Designing an antibody Fv against a Streptomyces acyl carrier protein

The target is an acyl carrier protein from Streptomyces: MERQELVLIIEKALSEVLERPVSGLTEETALFDELQLTSLAVLGMLMSVEEATGISVDPEGLDIDDLRTLGSFADYVEAAIREEEIHKEEGTS

The starting Fv, with heavy (HC) and light (LC) chains each numbered sequentially: VH: EVQLQESGPSLVKPSQTLSLTCSVTGDSGSKRAINWIRKFPGNKLEYMGYINSRGSIYYSPSLKSRISITRDTSKNQHYLQLNSVTSEDTATYYCASGSFRGPGLKYYWGQGTTLTVSS VL: DIVMTQSHKFMSTSVGHRVSITCKASQDVGKYLAWYQQKPGQSPKLLIYWASERATGVPDRFTGSGSGTDFTLTISNVQSEDLADYFCQQEDSYPYTFGGGTKLEIK

Predicted starting complex, target first:
């Protein structure tokens, strides 16, 4: 998955959980300071990202720093995708 | 339940290297972000550095020349090394980590391990 | 480094009263401010993160407020078990520095 595609998936997930359109986001956009994302909305965002990417994200493994910016969350999701691809290769062989 | 436990020497001589271990239990994941914090006599807390779930490492500028943070994901252990210690490094050392649990953030601290630098 | 200042090193109150502990940052940290409680002989415990969000298991008598540079931890209906040191920590920019602490005493 390309980074740009992932960022757009996250942007859409943010619009859904915030119940408003968000646009003009950058990887430096602060999720809680600039977008006022709440801790409750984090679960909704994760579910939306899971639906779009097909990966499983464990909320108990999500660190507070993974949620600082759009870029840090994208890094977290990319790592989860990579981890899941490695497990599928090991499990299918 | 996630538990963190620091271990290491209680006494170190000046100019030696302090080596501490943070053992993580009760967590099914091996890649947990770990922060290192110390508390000085006189009740002052200092943030030392971290290693995140992706393996990225940060060191506080005041310690950057002397500190090393590493981990062994197969043992679920994290390590702190502090070189060339002085009496100013006498403190209680903690490892700490947080995760979202249920509707909010749960943050875990180890019990702390007290180091005295004898000089 | 961002300097975090808790102007009162000691505060005293009585059970059932309300107390407010303040924290000032040397530059704008947005909402990236945490409050910790450390009881005698214990490790720190997170009370508040992102300025106003309670950590899991924290009673609702603990509330955080503020943004930017000025932050307040308010403890309503103070209980005897609230005897502790209280620290703020900014989480905006590394290193994530702490305030000097406020020791709350219960008469």
């Amino acid at each position: 998955m390309e980074r740009q595609e992932l960022v757009l998936i996250i942007e859409k997930a943010l619009s859904e959980v915030l119940e408003r359109p968000v646009s003009g986001l950058t990887e430096e956009t602060a999720l809680f300071d600039e977008l006022q994302l709440t801790s409750l909305a984090v679960l909704g965002m994760l579910m939306s990202v899971e639906e779009a990417t097909g990966i499983s994200v464990d909320p108990e493994g999500l660190d507070i720093d993974d949620l600082r910016t759009l870029g840090s969350f994208a890094d977290y999701v990319e790592a989860a995708i990579r981890e899941e691809e490695i497990h599928k290769e090991e499990g299918t062989s | 339940e996630v538990q963190l436990q620091e271990s290491g020497p209680s006494l170190v001589k000046p100019s030696q290297t302090l080596s501490l271990t943070c053992s993580v239990t009760g967590d099914s994941g091996s890649k947990r972000a770990i922060n290192w914090i110390r508390k000085f006599p006189g009740n002052k807390l200092e943030y030392m550095g971290y290693i995140n779930s992706r393996g990225s490492i940060y060191y506080s500028p005041s310690l950057k020349s002397r500190i090393s943070i590493t981990r062994d994901t197969s043992k679920n252990q994290h390590y702190l090394q502090l070189n060339s210690v002085t009496s100013e490094d006498t403190a209680t050392y903690y490892c700490a980590s947080g995760s979202f649990r249920g509707p909010g953030l749960k943050y875990y601290w180890g019990q702390g391990t007290t180091l005295t630098v004898s000089s | 480094d961002i300097v975090m200042t808790q102007s009162h090193k000691f505060m005293s109150t009585s059970v059932g009263h309300r107390v407010s502990i303040t924290c000032k940052a040397s530059q704008d940290v947005g909402k990236y401010l945490a409050w910790y409680q450390q009881k005698p002989g214990q490790s720190p415990k997170l009370l508040i993160y992102w300025a106003s969000e309670r950590a899991t298991g924290v009673p609702d008598r603990f509330t955080g407020s503020g943004s930017g540079t000025d932050f307040t931890l308010t403890i309503s209906n103070v209980q005897s078990e609230d005897l502790a040191d209280y620290f703020c920590q900014q989480e905006d920019s590394y290193p994530y520095t702490f305030g000097g602490g406020t020791k709350l005493e219960i008469k």

Every structure and every effect on binding described here is a computed prediction, and none has been measured.

1. What happens to binding when the starting design, our first reference, carries HC G98->P, HC R101->S and LC D92->Y? Result: predicted binding deteriorates sharply. The original CDR-H3 residues only graze the target, G98 at L62 and D63 and R101 at E60, while the backbone of LC D92 hydrogen-bonds to target R68. The variant cannot be placed reliably, so we have no new contacts to read. Proline may restrict the loop, but these substitutions cannot be judged separately.

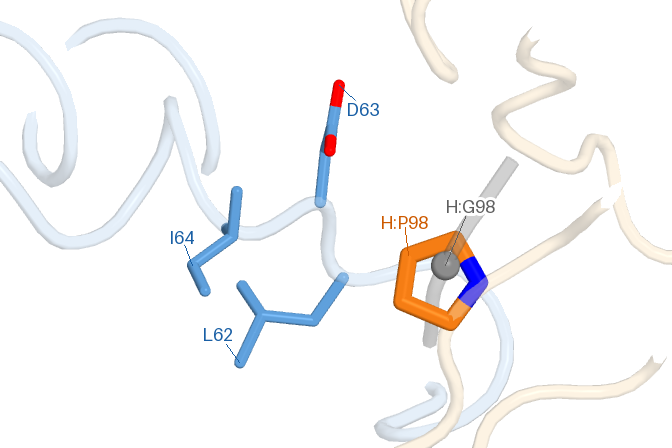
HC G98->P near target L62, D63 and I64, with the old side chain gray, the new one orange and target residues blue. The close-ups each come from a single predicted structure, whose polar contacts are dashed; the discussion ignores those that don't recur across predictions.

2. Would we regret ordering HC S99->M, LC K31->R and LC Y32->N? Result: probably, as modelled binding gets worse. In the reference, HC S99 rests against target E60 and the LC K31 backbone hydrogen-bonds to target D33. LC Y32 lies against target A30 and D33 and bonds to the R68 backbone. Again no dependable pose emerges. Losing the broad tyrosine ring in CDR-L1 is one possible cause.

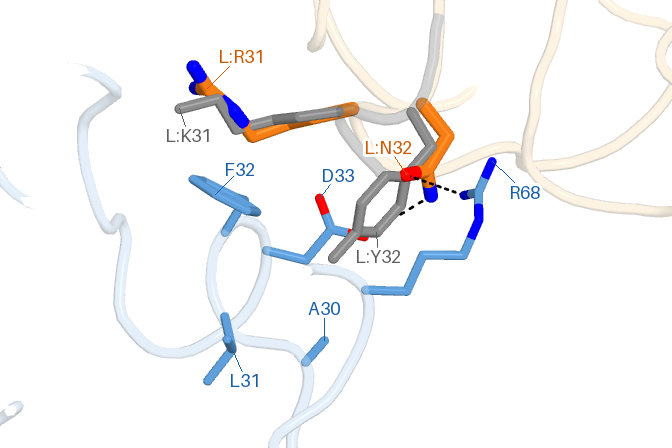
LC Y32->N and LC K31->R beside target A30, F32, D33 and R68.

3. What does HC A33->R do to affinity for the target? Result: it raises predicted affinity. Alanine at this CDR-H1 position simply touches target D63. Arginine keeps that contact and forms salt bridges with target D63 and D65, so a long, positive side chain appears to suit this acidic patch. Nearby, HC S30 gains a hydrogen bond to target D58, while HC R32 gains a salt bridge and HC S99 a hydrogen bond to target E60. This design becomes the reference.

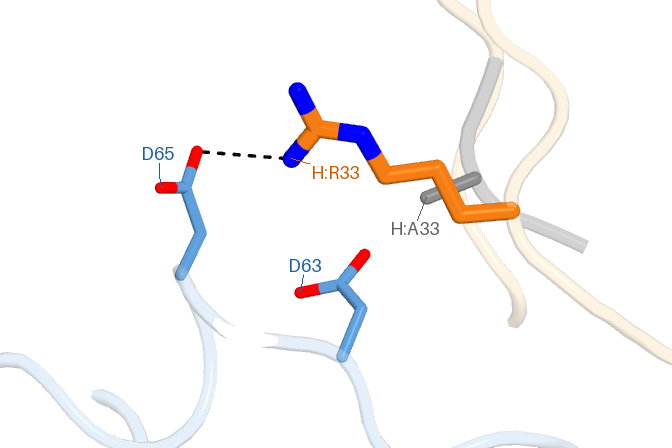
HC A33->R beside target D63 and D65.

4. How does binding respond to HC S53->R, LC Y32->W and LC E91->Q? Result: it probably deteriorates. HC R53 reaches target Y76, A79 and E83, where serine made little contact. LC W32 adds target F32, I64 and a hydrogen bond to D33, and LC Q91 keeps the backbone bond to target R68. However, HC R54 trades its salt bridge with target D66 for one with D75, and LC W50 loses target I64 and L67. The larger side chains may gain contacts at their neighbours' expense.

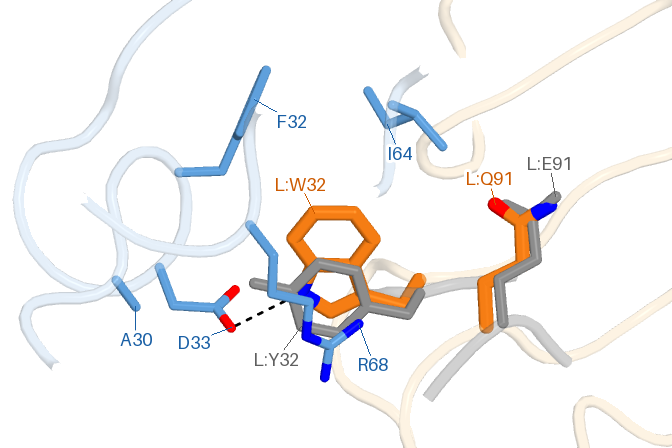
LC Y32->W and LC E91->Q with target F32, D33, I64 and R68.

5. Are HC S30->V, HC F100->Y and HC R101->K substitutions we would regret? Result: not really, since predicted binding is about unchanged. HC V30 gives up the hydrogen bond to target D58 and leans on E60 instead. HC Y100 still sits against target V42, L62 and L67, and HC K101 preserves the salt bridge to target E60. Keeping an aromatic ring and a positive charge may explain the tolerance. The reference stays.

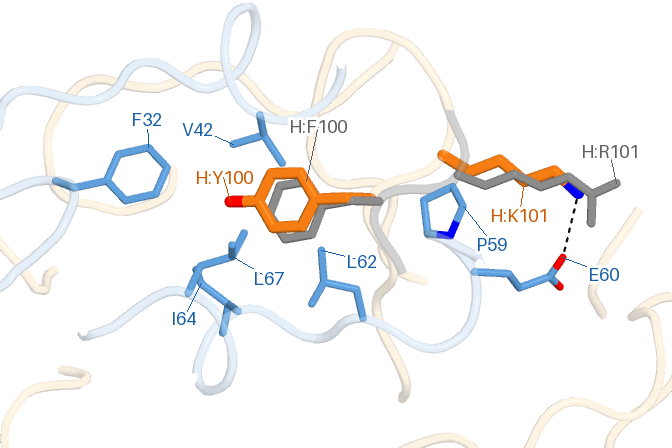
HC F100->Y and HC R101->K among target V42, P59, E60, L62 and L67.

6. What do HC K31->P, HC L105->K and LC Y94->F do to affinity? Result: they lower predicted affinity greatly. HC K31 and L105 have only glancing contacts in the reference, whereas LC Y94 hydrogen-bonds to target D65. Phenylalanine lacks the hydroxyl for that bond. Yet proline could also distort CDR-H1, and lysine puts a charge near the nonpolar target I64. With no trustworthy pose, the cause remains open.

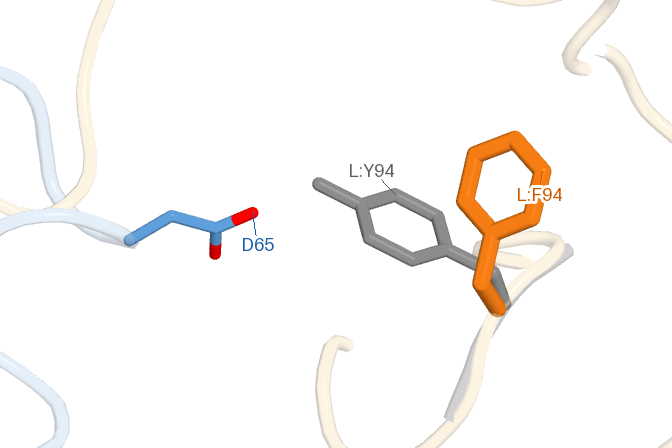
LC Y94->F near target D65, with the variant laid onto the reference pose.

7. What happens when the binder carries HC R101->S, LC K31->T and LC Y96->W? Result: binding probably improves. HC S101 stays against target P59 and E60, with a hydrogen bond to E60 replacing the salt bridge. LC T31 bonds to target D33 through both backbone and side chain, where lysine hardly made contact. LC W96 exchanges tyrosine's hydrogen bond to target D65 for packing against I64, and LC Y32 settles onto target F32 and I64. Better cover of this hydrophobic patch may help, though no substitution is tested alone. All are carried into the new reference.

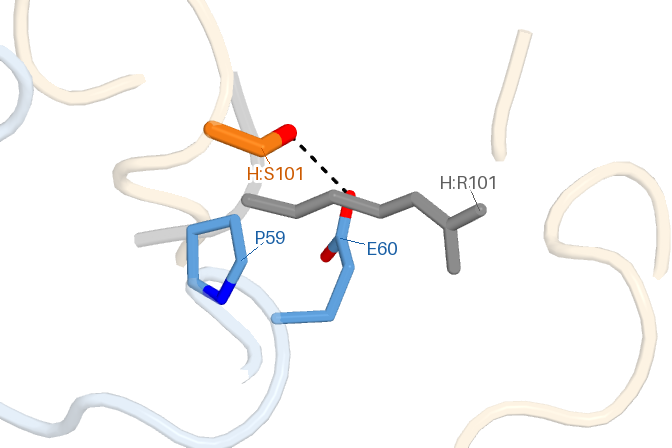
HC R101->S beside target P59 and E60.

8. Would ordering HC L105->I, LC Y32->H and LC Y94->I be a cause for regret? Result: probably, because modelled binding gets much worse. HC I105 picks up target I64, but LC H32 leaves the F32 and I64 patch for target D33 and R68. LC I94 cannot donate tyrosine's hydrogen bond to target D65 and has no consistent contact. HC R32 and S99 also lose their polar links to target E60. The damage plausibly starts with the lost tyrosines.

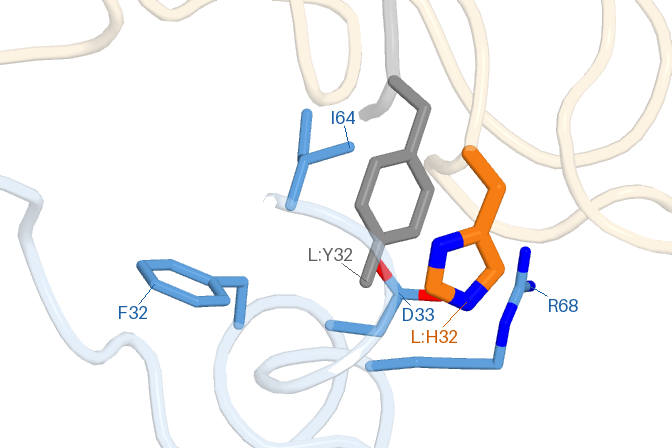
LC Y32->H with target F32, D33, I64 and R68.

9. What does LC E53->N do to affinity? Result: it lowers predicted affinity. This CDR-L2 glutamate lies against target T38 and hydrogen-bonds to the backbone and side chain of S39, near the start of a helix. Asparagine holds no lasting contact, presumably because it is shorter and uncharged, and the LC T31 backbone bond to target D33 also goes. Even on an acidic target, an acidic binder residue can be useful where it meets hydrogen-bond donors.

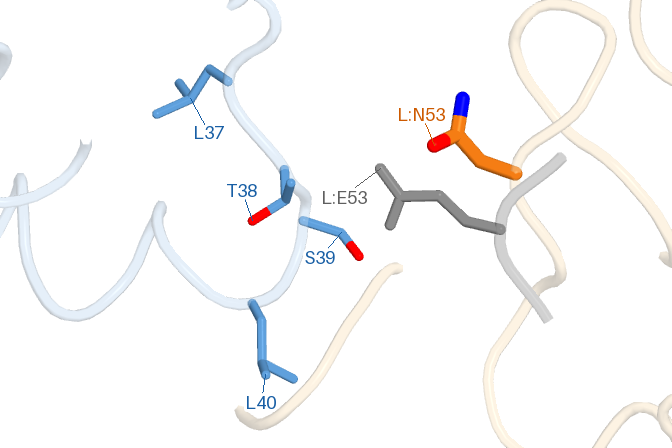
LC E53->N near target L37, T38, S39 and L40.

10. How does binding fare with HC F100->I, LC T31->Y and LC Y94->H? Result: it is predicted to deteriorate sharply. HC I100 retains target V42 and L67 but loses L62 and D63, suggesting that it fills the site less well than a ring. LC Y31 lies against target F32 and D33 without threonine's hydrogen bonds. LC H94 fails to hold target D65. Several anchors weaken together, so none takes the blame alone.

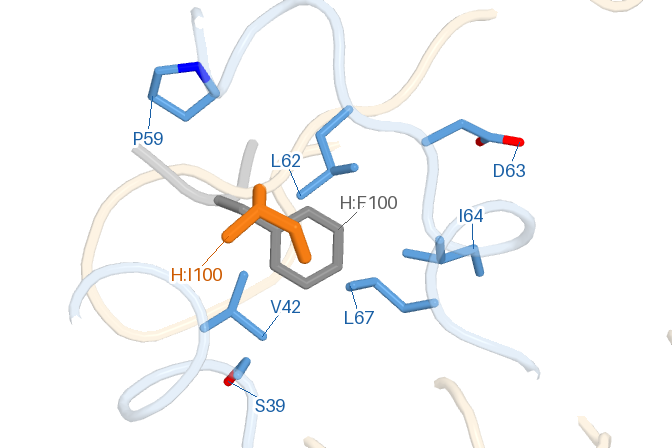
HC F100->I among target V42, L62, D63 and L67.

11. Would we be sorry to have ordered HC R33->I, HC F100->Y and HC P103->S? Result: probably, as predicted binding is far worse. The model finds no convincing placement. Isoleucine cannot make the salt bridges from HC R33 to target D63 and D65, which makes it the leading suspect, especially as HC Y100 was tolerated in round 5. HC P103 only brushes target L40, but replacing it could loosen CDR-H3.

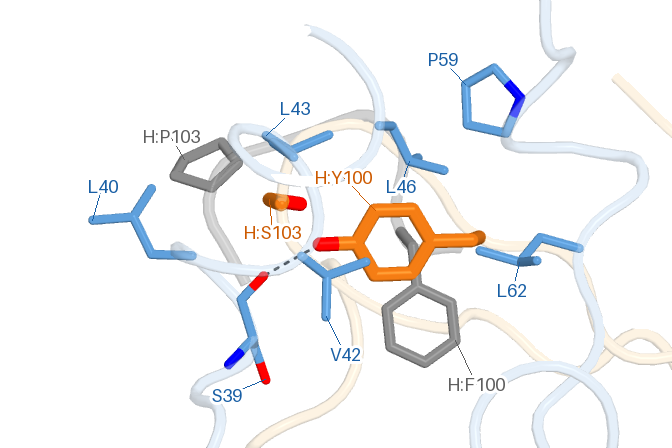
HC F100->Y and HC P103->S near target L40, V42, P59 and L62.

12. What does LC D92->T do to affinity? Result: it leaves predicted affinity about unchanged. Aspartate and threonine at this CDR-L3 position both make only marginal contact with target R68. The negative charge seems to contribute little, despite the arginine nearby. We keep the reference.

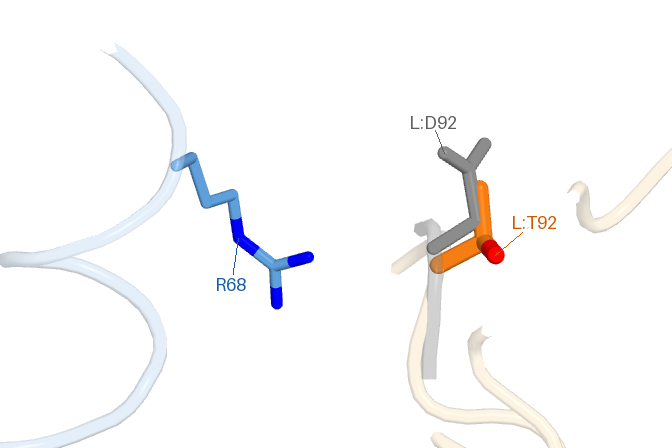
LC D92->T beside target R68.

13. What happens to binding with HC R32->K, LC G30->H and LC E91->Y? Result: it probably deteriorates. Locally, little looks amiss: HC K32 keeps the salt bridge to target E60, LC H30 rests on target D33, and LC Y91 adds target I64 while retaining the backbone bond to R68. But LC T31 loses its backbone bond to target D33, and LC Y32 loses target F32. The added bulk may displace CDR-L1.

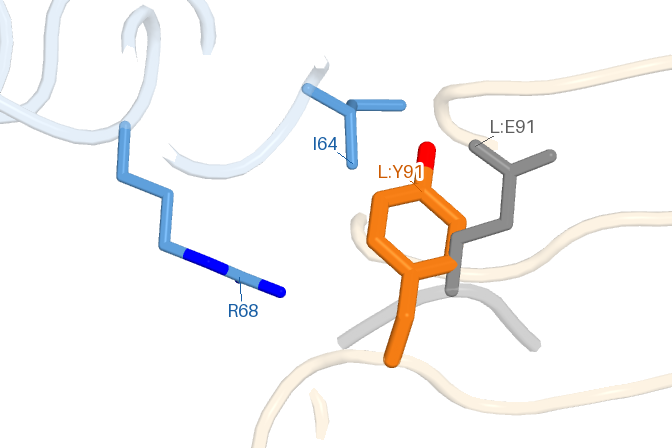
LC E91->Y with target I64 and R68.

14. Would we regret HC S101->L, LC W50->Y and LC E91->D? Result: probably, for modelled binding gets worse. HC L101 keeps target P59 but cannot offer serine's hydrogen bond to E60. LC Y50 still meets target F32 and I64, yet no longer spans T38 and S39 as the larger tryptophan does. LC D91 preserves the backbone bond to target R68. The lost polar contact and the smaller ring may both matter.

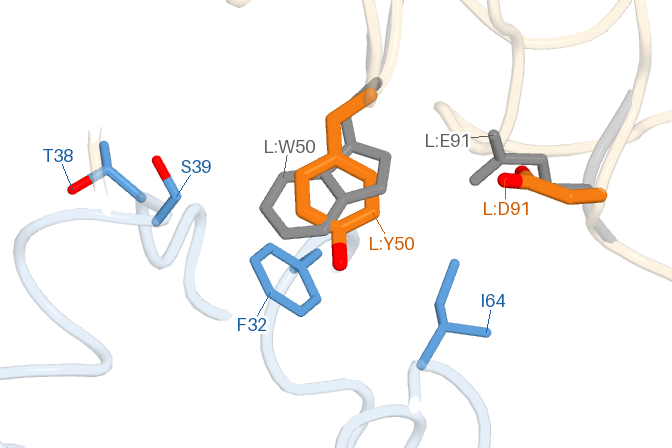
LC W50->Y and LC E91->D near target F32, T38, S39 and I64.

15. What does HC G104->S do to affinity? Result: it lowers predicted affinity. Glycine merely skims target S39 and L40, and serine makes no stable contact, so direct contacts explain little. Elsewhere, HC S99 loses its hydrogen bond to target E60, HC F100 loses target D63, and HC D27 comes close to the like-charged target E60. Glycine may permit a CDR-H3 shape that serine disfavors.

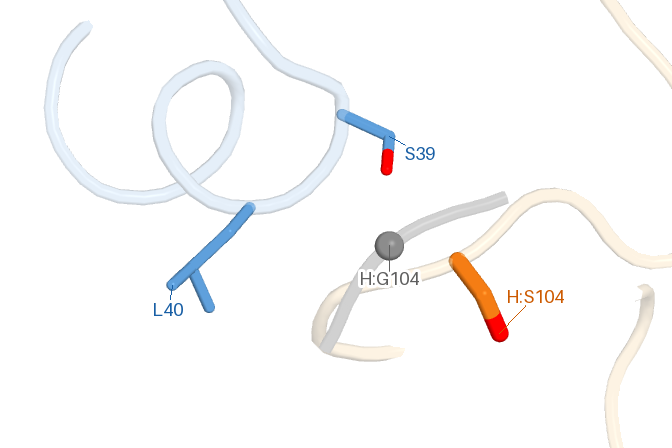
HC G104->S near target S39 and L40.

16. What happens to binding when the binder carries HC S101->R? Result: it probably stays level. The restored arginine lies against target P59 and E60 and forms salt bridges with D58 and E60, while LC T31 loses its backbone bond to target D33. Extra salt bridges bring no evident net gain. This reversal also suggests that the benefit in round 7 comes from the LC substitutions. Serine stays in the reference.

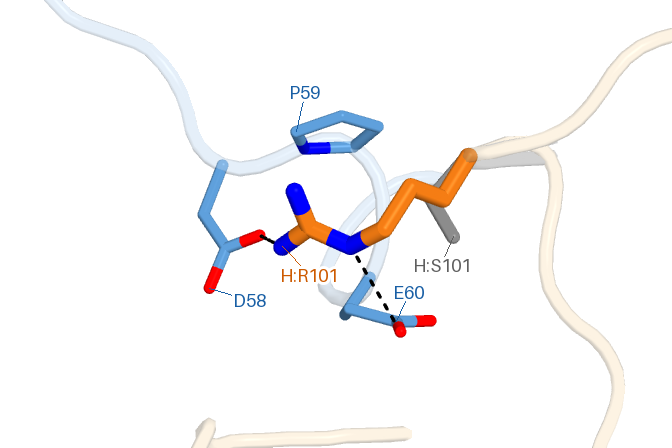
HC S101->R beside target D58, P59 and E60.

17. Is HC L105->Y an order we would regret? Result: not really, as predicted binding is about the same. Leucine and tyrosine alike sit at the fringe of target S39. The larger ring finds nothing new to engage, and the reference stands.

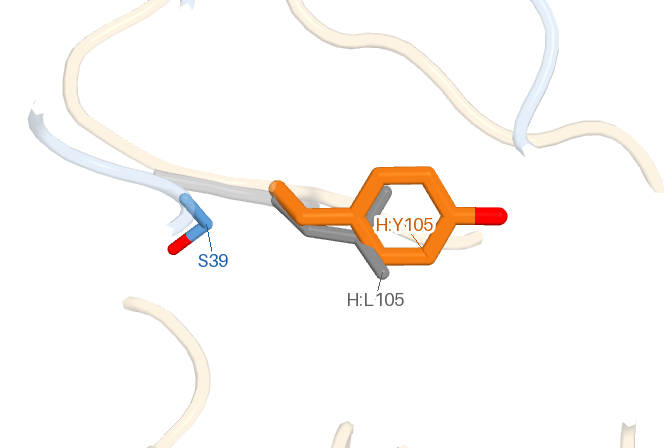
HC L105->Y near target S39.

The best design is the reference from round 7, carrying HC A33->R, HC R101->S, LC K31->T and LC Y96->W. Its predicted binding is far better than that of the starting design, with moderate confidence in the modelled interface.

Its sequence is: VH: EVQLQESGPSLVKPSQTLSLTCSVTGDSGSKRRINWIRKFPGNKLEYMGYINSRGSIYYSPSLKSRISITRDTSKNQHYLQLNSVTSEDTATYYCASGSFSGPGLKYYWGQGTTLTVSS VL: DIVMTQSHKFMSTSVGHRVSITCKASQDVGTYLAWYQQKPGQSPKLLIYWASERATGVPDRFTGSGSGTDFTLTISNVQSEDLADYFCQQEDSYPWTFGGGTKLEIK

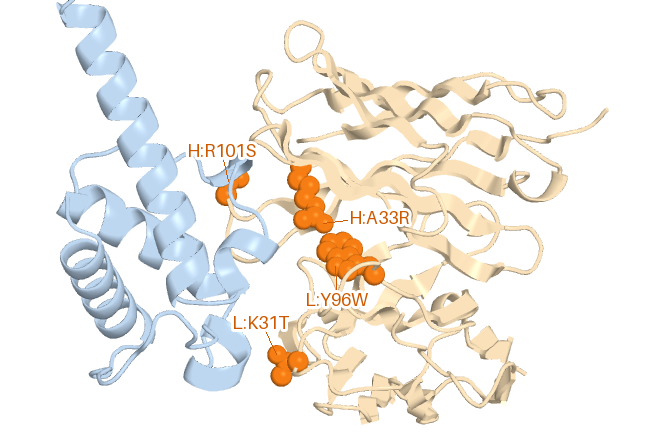
The whole final complex, with the target pale blue, the binder pale orange and the side chains that differ from the start as orange spheres.

What does this target want from a binder? The predictions favor positive charge facing its acidic residues, most clearly arginine at HC 33 against target D63 and D65. HC R32 and R54 make further salt bridges, to target E60 and D66. At HC 101, serine or arginine serves about equally well beside target E60.

On the hydrophobic surface, the predictions favor aromatic rings: HC F100 against target V42, L62 and L67, LC Y32 and W50 against target F32 and I64, and LC W96 against I64. Around these, they favor hydrogen bonds from LC T31 to target D33, LC E53 to target S39, and LC Y94 to target D65. Every variant lacking LC Y32 or Y94 fares worse, though always with other substitutions present.

The predictions argue against replacing LC E53 with asparagine or HC G104 with serine and, less directly, against new prolines in the heavy-chain loops or added bulk that dislodges neighbouring contacts. Peripheral positions offer some freedom, with threonine at LC 92 and tyrosine at HC 105 tolerated but bringing no predicted gain.